# Side chains at an arginine-rich loop: notes on a three-contact-region minibinder

The most distinctive feature of this site is a phenylalanine held on a loop among arginines, offering a binder an aromatic surface with positive charge close by. The target is the NADH:ubiquinone oxidoreductase intermediate-associated protein 30 domain-containing protein from Parvularcula. The binder is a 69-residue helical minibinder. Every structure and every binding outcome below is computed by a structure prediction model, and none is measured.

Target sequence: MLIAALIAGLAMTECTTIDDFSGDEFGRWRTVNDGVMGGRSDGSARVKDGVMVFEGNINTNGGGFSSVRRGLQGMEGATHIEALVEGDGRAYELIFQTNERYRGRRVTYRAALTSETHDEPQTVRAELSDMPTTIFGRSVRAADFDASDAVEIGIILADGEDGPFELKVHKISYCR

Starting binder sequence: DEDKKLYASFAEFAYENKFLQKAAKKIRKLYKKDKKKAIKIVKKLQEKSSESESFDEYLKEAKKIISEI

The predicted pose of the binder on its target:
């Protein structure tokens, strides 16, 4: 009984780092803003002292989003994301893509990341089950998210509000 | 606002495809001249995304829609 309890205690959450912004992987994040449609949001990311600072301004006139994205080579076994962040109270979302297609287009899976103001880095948890899916702004009945097939992760701000934003990301990991 | 969501969703949909990127530039220019017409075109592009059985079919229909600008 005691040995079984100790073994069960050792079978805790296991995480794999996606990015800790130590320099090796940062150049793989790319900015995607609403400028393609004539939007005027400006957002970008840079690393300062091992922290990704995703910042800019949202302009909802003719657009209203900013995002940063990077490639993945799967998140085998993942049930959730843990991210060490400092939010500003705006409603940031995680977005994922897999090789799943719905009528020839990639499906976007979405999960809330944080909508709180943080005075210091805080770990937030995002579940990978039952994520809403969209294509071109419409909900679709795509296959359930398969974390082992994840090819892209992103952070997007599209909360419908004008103004400045700043999200600091110290680390992102997938966990089981 | 539905129009804000529609434009954001189109930009998200278009950014990985060269033809759709070019179409977005044309629609942006149109938006400055005639917002209502630009919105109508983006709605047509959205409807065809829902209707088309493949991406190749979609691009054929999208090209027709854009050629009418």
């Amino acid at each position: 009984m005691l040995i079984a309890a100790l073994i069960a205690g050792l079978a805790m959450t296991e995480c794999t780092t996606i990015d800790d912004f130590s320099g090796d992987e940062f150049g793989r994040w790319r900015t995607v803003n609403d400028g393609v449609m004539g939007g005027r949001s400006d957002g970008s990311a840079r690393v300062k002292d091992g922290v990704m600072v995703f910042e800019g301004n949202i302009n909802t006139n003719g657009g209203g989003f900013s995002s940063v994205r990077r490639g993945l080579q799967g998140m085998e076994g993942a049930t959730h994301i843990e991210a060490l962040v400092e939010g500003d109270g705006r409603a940031y979302e995680l977005i994922f893509q897999t090789n799943e297609r719905y009528r020839g287009r990639r499906v976007t899976y979405r999960a809330a990341l944080t909508s709180e103001t943080h005075d210091e880095p805080q770990t937030v948890r995002a579940e990978l089950s039952d994520m809403p899916t969209t294509i071109f702004g419409r909900s679709v009945r795509a296959a359930d998210f398969d974390a082992s097939d994840a090819v892209e992760i992103g952070i997007i701000l599209a909360d419908g509000e004008d103004g400045p934003f700043e999200l600091k990301v110290h680390k992102i990991s997938y966990c089981r | 606002d539905e129009d804000k969501k529609l434009y954001a969703s189109f930009a998200e949909f278009a950014y990985e495809n060269k033809f759709l990127q070019k179409a977005a530039k044309k629609i942006r220019k149109l938006y400055k001249k005639d917002k209502k017409k630009a919105i109508k075109i983006v709605k047509k592009l959205q409807e065809k995304s829902s209707e088309s059985e493949s991406f190749d079919e979609y691009l054929k229909e999208a090209k027709k829609i854009i050629s009418e600008i």

The phenylalanine is F136 of the target. In the starting model, binder residues F10 and F13 on helix 1 and V42, L45 and Q46 on helix 3 all gather against it. Elsewhere on helix 1, binder Y15 reaches target R30 and R69, and E12 forms a salt bridge with target R110. Binder R28, on helix 2, lies over target M37 and G38. Each trial below is compared with the parent, the best design at that point. Mutations enter the parent only when the predicted affinity improves.

## 1. A8P, Y15H, V42A

Model says A8P, Y15H and V42A together weaken the interface with the target. In the parent, Y15 hydrogen-bonds to target R30 and R69 and lies against V32 and V36, V42 rests on F136, and A8 only grazes F65. The variant has no dependable predicted placement, so there are no new contacts to compare. Proline fits poorly inside a helix, which may contribute, but the three mutations cannot be separated. The parent stays as it was.

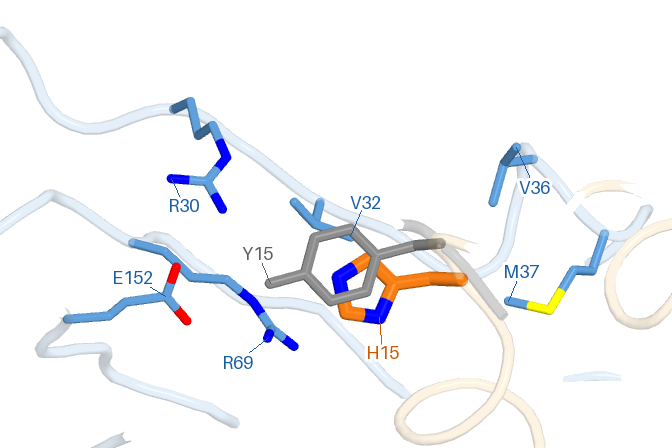
Close-up of Y15H, with the old side chain in gray, the new one in orange and target residues R30, V32, V36, M37, R69 and E152 in blue. Throughout, dashed lines are the polar contacts of just the one model drawn; some don't hold up in repeat predictions, and the text doesn't count them.

## 2. R28N

Status of R28N: predicted affinity improved over the parent. R28, on helix 2, covers target M37 and G38. N28 instead uses its side chain to hydrogen-bond to the backbone of M37 and G62, and it also sits against G62. On helix 1, K4 trades a hydrogen bond to T60 for a salt bridge with D162, and K5 settles on D159. A short, polar, uncharged side chain probably suits the exposed backbone here better than a long charged one. N28 is carried forward.

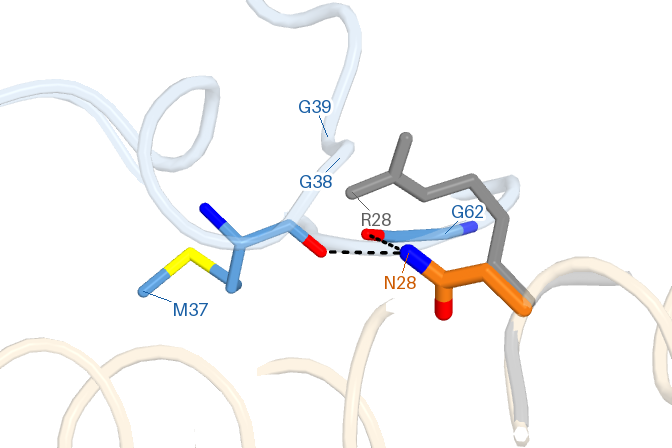
Close-up of R28N, with the old binder laid onto the new pose and target residues M37, G38, G39 and G62 drawn.

## 3. F13V, S52E

After F13V and S52E, the binder will show, by prediction, a large loss in affinity relative to the parent. F13 on helix 1 spans target R105, I135 and F136, whereas V13 keeps only F136. In the loop before helix 4, S52 gives up its backbone hydrogen bond to R103, and E52 makes little contact in its place. Y15 also loses its hold on R69. Valine's smaller, non-aromatic side chain is a likely part of the problem, though S52E may share in it. The parent is unchanged.

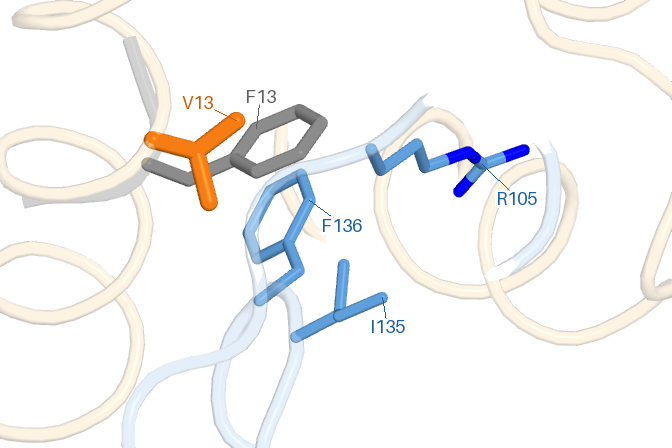
Close-up of F13V, with target residues R105, I135 and F136 drawn.

## 4. Y31H, Q46Y, S49W

If Y31H, Q46Y and S49W are made, the binder is predicted to bind the target worse. W49, on helix 3, gains a broad set of neighbors in Y102, R103, I135 and F136, but the hydrogen bonds S49 makes to R105 disappear. Y46 stays against F136 and R138 and still hydrogen-bonds to R138, yet it loses Q46's hydrogen bond to the backbone of F136. H31 keeps its contact with N61, while Y15 lets go of R69. The added contact around W49 does not compensate, and the model does not show which mutation is responsible. The parent stays.

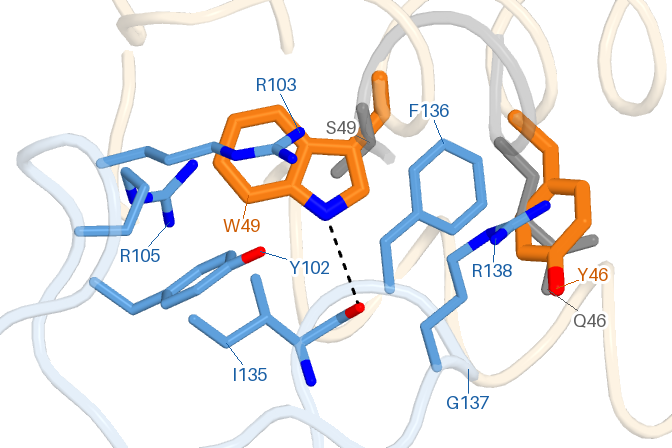
Close-up of S49W and Q46Y, with target residues Y102, R103, R105, I135, F136, G137 and R138 drawn.

## 5. Y15L, K32R

The predicted binding outcome for Y15L with K32R, with the parent as the point of comparison, is a gain. Y15 touches target V32, V36, M37, F65 and R69 and hydrogen-bonds to R69. L15 keeps only V32 and F65. On helix 2, K32 merely sits near the like-charged R40, while R32 hydrogen-bonds to the backbone of G38 and N61 and lies along R40 and N61. K35 also gains a hydrogen bond to N61. Arginine's additional hydrogen-bonding capacity may outweigh what Y15 gives up, but the pair is untested apart. Both mutations are carried forward.

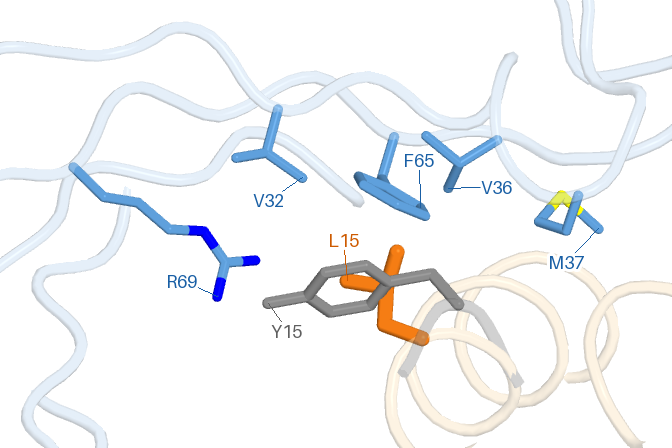
Close-up of Y15L, with target residues V32, V36, M37, F65 and R69 drawn.

## 6. A8Y, A24F, R32Y

A8Y, A24F and R32Y vs. the parent (predicted binding): large advantage to the parent. Y8 adds contacts with F65, R110, I156 and A158, including a hydrogen bond to R110. F24 stays on M37, as A24 does. Y32 keeps R40 and N61 but drops the hydrogen bond to the backbone of G38. At the start of helix 1, K4 loses its salt bridge with D162 and K5 leaves D159. Bulky rings in place of two alanines may push the helices out of their best position, although the trial cannot assign the loss. The parent is retained.

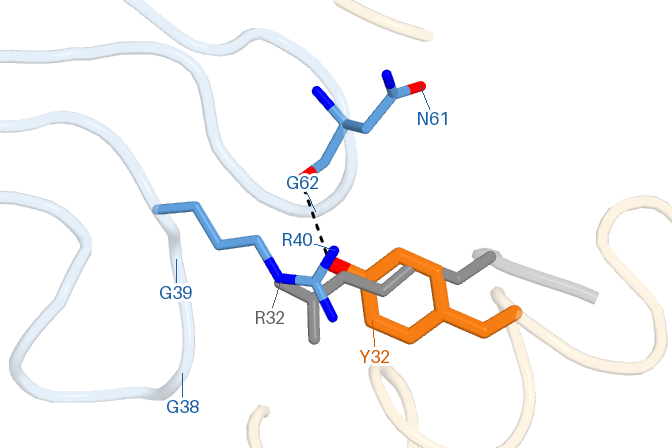
Close-up of R32Y, with target residues G38, G39, R40, N61 and G62 drawn.

## 7. S50E

Model says S50E leaves the interface with the target intact, with predicted affinity about equal to the parent's. S50, on helix 3, hydrogen-bonds to target R138 through its side chain and to R103 through its backbone. E50 keeps the backbone bond and replaces the other with a salt bridge to R138. Neighboring S49 loses its contact with F136. An acid is a natural partner for arginine, but here it seems only to exchange one polar link for another. The mutation is not carried forward.

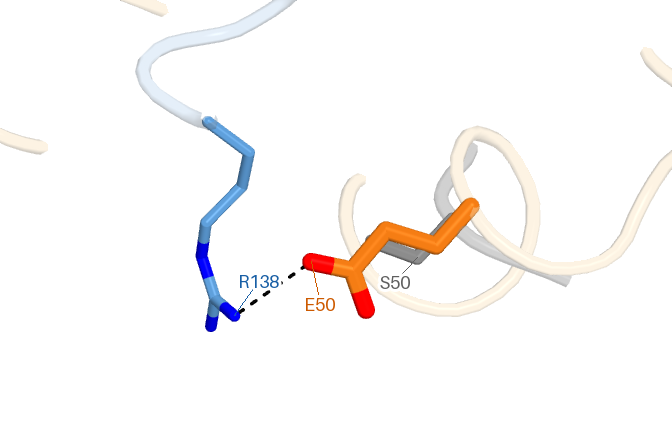
Close-up of S50E, with target residue R138 drawn.

## 8. Y58L

Status of Y58L: predicted affinity retained from the parent. Y58, on helix 4, lies at the edge of the site with only slight contact with target F136. L58 turns up against R105 instead. Meanwhile E16 loses R106 and F55 loses G104. These small changes roughly cancel in the prediction, which suggests that position 58 carries little of the interface. The parent stays as it was.

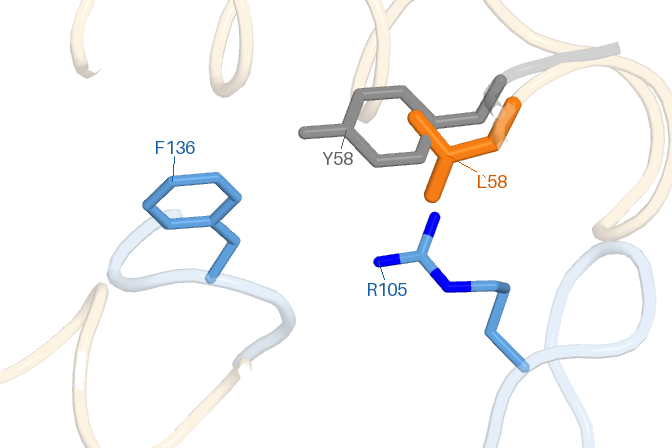
Close-up of Y58L, with target residues R105 and F136 drawn.

## 9. E16Q, S50E, E53L

After E16Q, S50E and E53L, the binder will show a predicted gain in affinity over the parent. On helix 1, E16 rests on target R106. Q16 reaches both R105 and R106, and its side chain hydrogen-bonds to the backbone of R106. E50 again forms a salt bridge with R138, this time without the backbone bond to R103. In the loop, L53 gains a backbone hydrogen bond to R105, where E53 does little. S50E alone is neutral in trial 7, so the gain probably needs one or both of the other mutations. All three are carried forward.

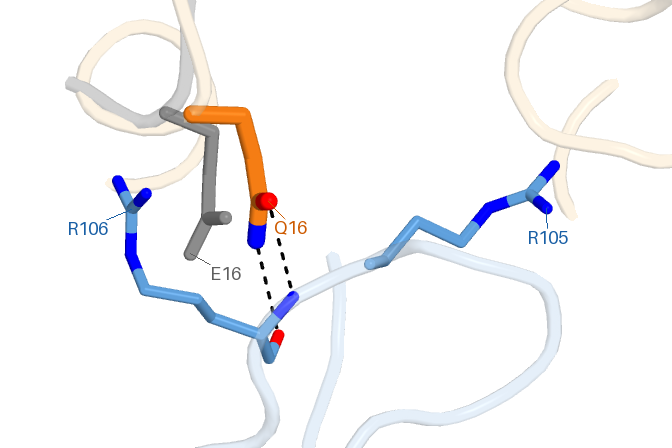
Close-up of E16Q, with target residues R105 and R106 drawn.

## 10. S9A

If S9A is made, the binder is predicted to bind the target equally well. S9, on helix 1, has only passing contact with target F136 and G137, and A9 has the same. Nearby, L15 picks up V36. Removing the hydroxyl costs nothing visible, presumably because it makes no hydrogen bond to the target in the parent. The parent keeps S9.

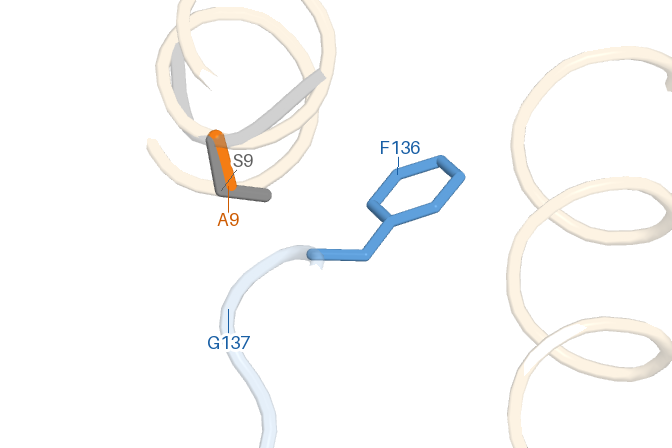
Close-up of S9A, with target residues F136 and G137 drawn.

## 11. Q46I

The predicted binding outcome for Q46I, with the parent as the point of comparison, is a loss. Q46, on helix 3, lies against target F136 and R138, and its side chain hydrogen-bonds to the backbone of F136. I46 keeps no lasting contact with the target. E12 gains a salt bridge with R69, but A14 loses M37 and Q16 loses R105. As this mutation is made alone, the loss belongs to it. Isoleucine's side chain cannot hydrogen-bond, which is the likely reason. Q46 remains in the parent.

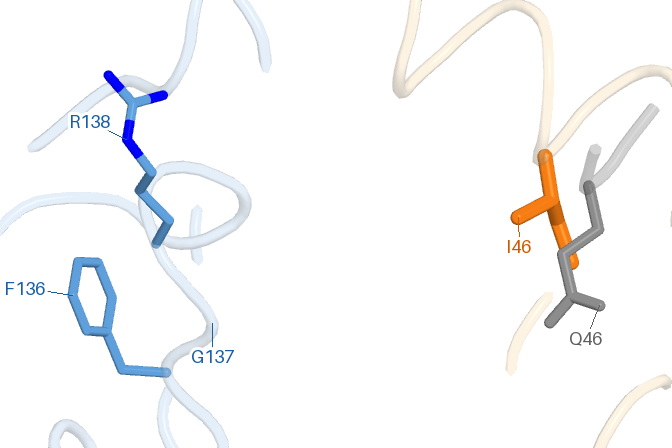
Close-up of Q46I, with target residues F136, G137 and R138 drawn.

## 12. F10V, E12V, N28D

F10V, E12V and N28D vs. the parent (predicted binding): large advantage to the parent. V10 still meets target F136, with a smaller side chain than F10. V12 keeps F65 and I156 but loses E12's salt bridge with R110. N28 hydrogen-bonds to the backbone of M37, G38 and G62, and D28 replaces all three bonds with one to the backbone of G63. The lost salt bridge and the thinner hydrogen bonding are both plausible causes, and the trial cannot rank them. The parent is unchanged.

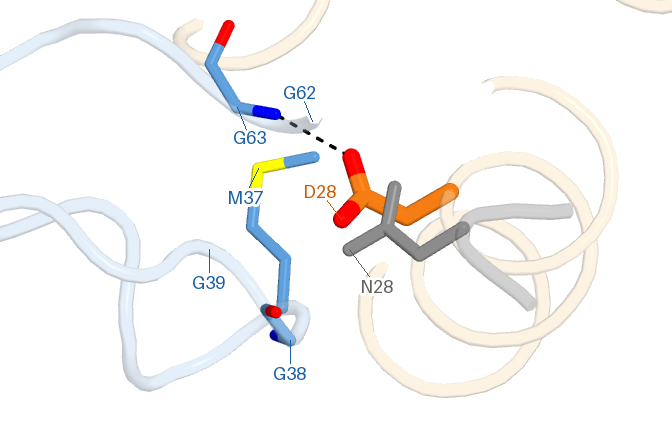
Close-up of N28D, with target residues M37, G38, G39, G62 and G63 drawn.

## 13. D1N, S49D, S67K

Model says D1N, S49D and S67K together leave the interface with the target intact. S49, on helix 3, only brushes R105 and F136. D49 forms salt bridges with R105 and R138 and rests on F136. N1 comes near G160 and E161, and K67 stays clear of the target, as S67 does. Several backbone hydrogen bonds to R103 and R105 appear, while L53 loses its own. The new salt bridges bring no predicted gain, and the contacts do not explain why. None of the three is carried forward.

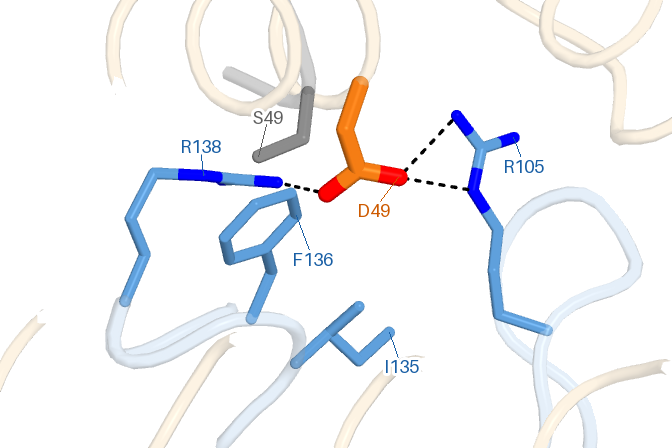
Close-up of S49D, with target residues R105, I135, F136 and R138 drawn.

## 14. F55Q

Status of F55Q: predicted affinity retained from the parent. F55, at helix 4, lies over target G104 and R105 and shares a backbone-to-backbone hydrogen bond with R103. Q55 keeps that bond and the contact with G104 but loses R105. The aromatic ring therefore seems dispensable here, perhaps because the backbone link survives. The parent keeps F55.

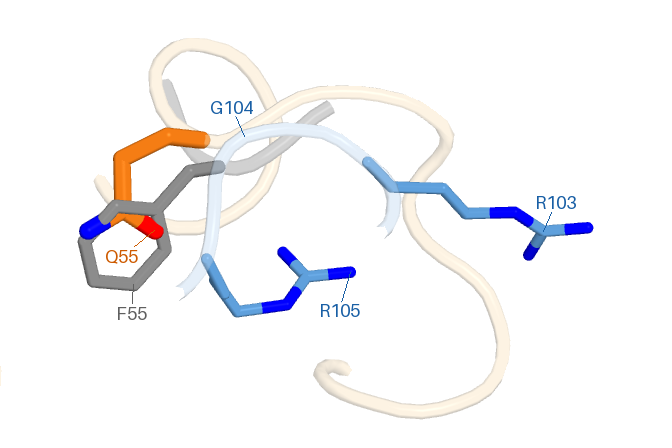
Close-up of F55Q, with target residues R103, G104 and R105 drawn.

## 15. Q21K, K60E

After Q21K and K60E, the binder will show a predicted loss in affinity relative to the parent. Q21, on helix 2, has slight contact with V36 and M37, and K21 sits more firmly on V36. Position 60, on helix 4, does not touch the target before or after. On helix 1, A14 loses M37, L15 loses its backbone hydrogen bond to R106, and Q16 loses R105. The loss accompanies these distant changes, but the contacts do not show how either mutation causes them. The parent stays.

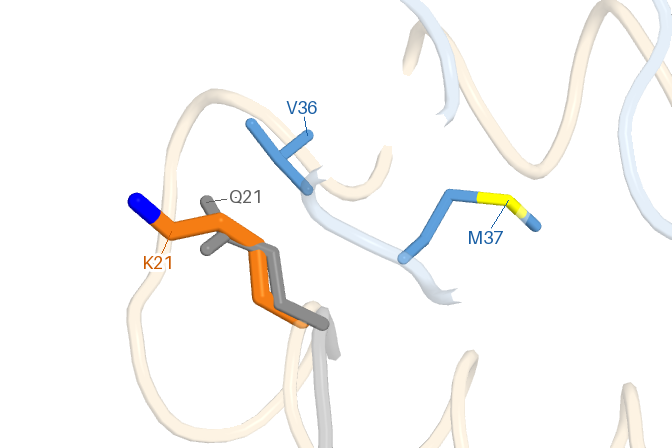
Close-up of Q21K, with target residues V36 and M37 drawn.

## 16. F13M, L45Y, F55T

If F13M, L45Y and F55T are made, the binder is predicted to bind the target much worse. M13 keeps F136 but loses I135. Y45, on helix 3, stays on F136, as L45 does. T55 retains the backbone bond with R103 and hydrogen-bonds to the backbone of G104, but no longer covers G104 and R105. Because F55Q is neutral, suspicion leans toward positions 13 and 45, though threonine is not glutamine. Flexible methionine may be a poor substitute for an aromatic ring against F136. The parent is retained.

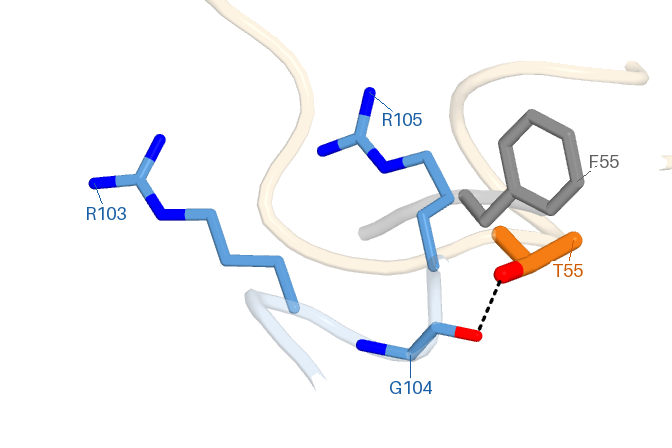
Close-up of F55T, with target residues R103, G104 and R105 drawn.

## 17. V42I, S52Y

The predicted binding outcome for V42I with S52Y, with the parent as the point of comparison, is a loss. I42, on helix 3, rests on target F136 just as V42 does. Y52, in the loop, gains a backbone hydrogen bond to R105, where S52 only skims R103. On helix 1, K4 leaves G160, A11 leaves G63 and E12 leaves F65. Both mutations add bulk, which may disturb the fit, but the direct contacts do not account for the result. The parent is unchanged.

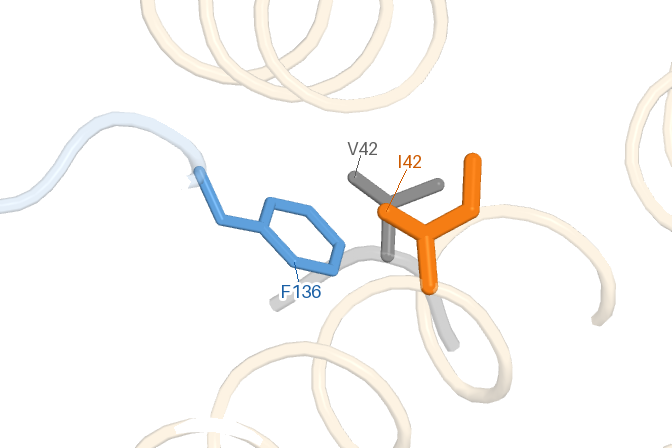
Close-up of V42I, with target residue F136 drawn.

## 18. S49D, S67K

S49D and S67K vs. the parent (predicted binding): a tie. This is trial 13 without D1N, and the outcome is the same. D49 again forms salt bridges with target R105 and R138 and touches F136, while K67 remains away from the target. This time E50 loses its salt bridge with R138, so one acid may simply be taking over from another. The parent stands.

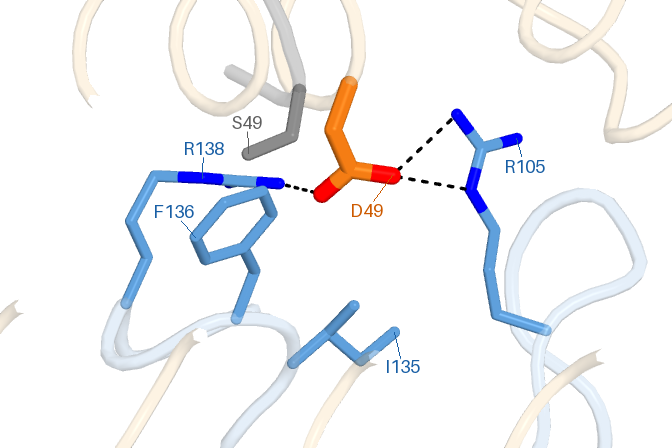
Close-up of S49D, with target residues R105, I135, F136 and R138 drawn.

## The best design

The overall best is the parent that emerges from trial 9. It carries R28N, Y15L, K32R, E16Q, S50E and E53L, and its predicted affinity is far better than that of the starting design.

Final binder sequence: DEDKKLYASFAEFALQNKFLQKAAKKINKLYRKDKKKAIKIVKKLQEKSEESLSFDEYLKEAKKIISEI

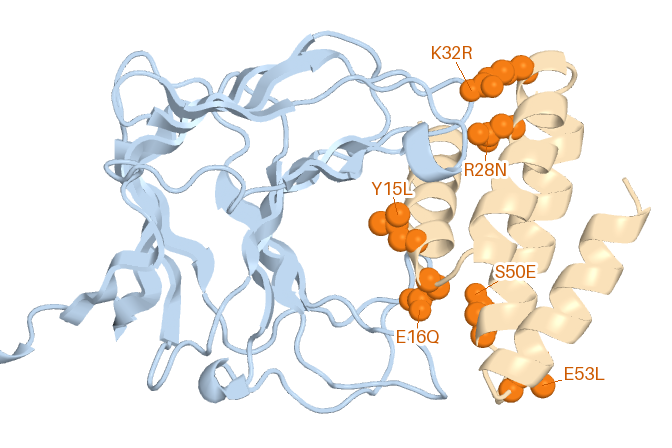
The whole final complex, with the target in pale blue, the binder in pale orange and the side chains that differ from the start as orange spheres.

## What this target wants from a binder

The predictions favor a hydrophobic cluster around target F136, built from F10, F13, V42 and L45. Both variants that replace F13 lose heavily, always in company, so keeping an aromatic there is prudent rather than proven. Q46 has the clearest evidence: replacing it alone with isoleucine costs affinity, and its side chain's hydrogen bond to the backbone of F136 is the feature to preserve.

Around target G38, N61 and G62, the predictions favor side chains that hydrogen-bond to the backbone. N28 does this well, and its gain over arginine is isolated. R32 appears to help too, though it arrives with Y15L. Leucine is accepted at position 15, between V32 and F65. Q16 suits the backbone of R106, again with support only from a combined trial.

Charge is best placed where it has a partner: K4 with target D162, E12 with R110 and E50 with R138. Adding more acid near R105 and R138 brings no predicted gain. Positions 9, 55 and 58 tolerate the single changes tried, so they offer room for other design needs.

The predictions advise caution with proline or a large ring at position 8, a large ring at position 24, and added bulk at positions 42 and 52, although each of these was tried only alongside other mutations. They also show that a longer list of contacts is no guarantee: W49 and Y8 both gain neighbors in variants predicted to bind worse.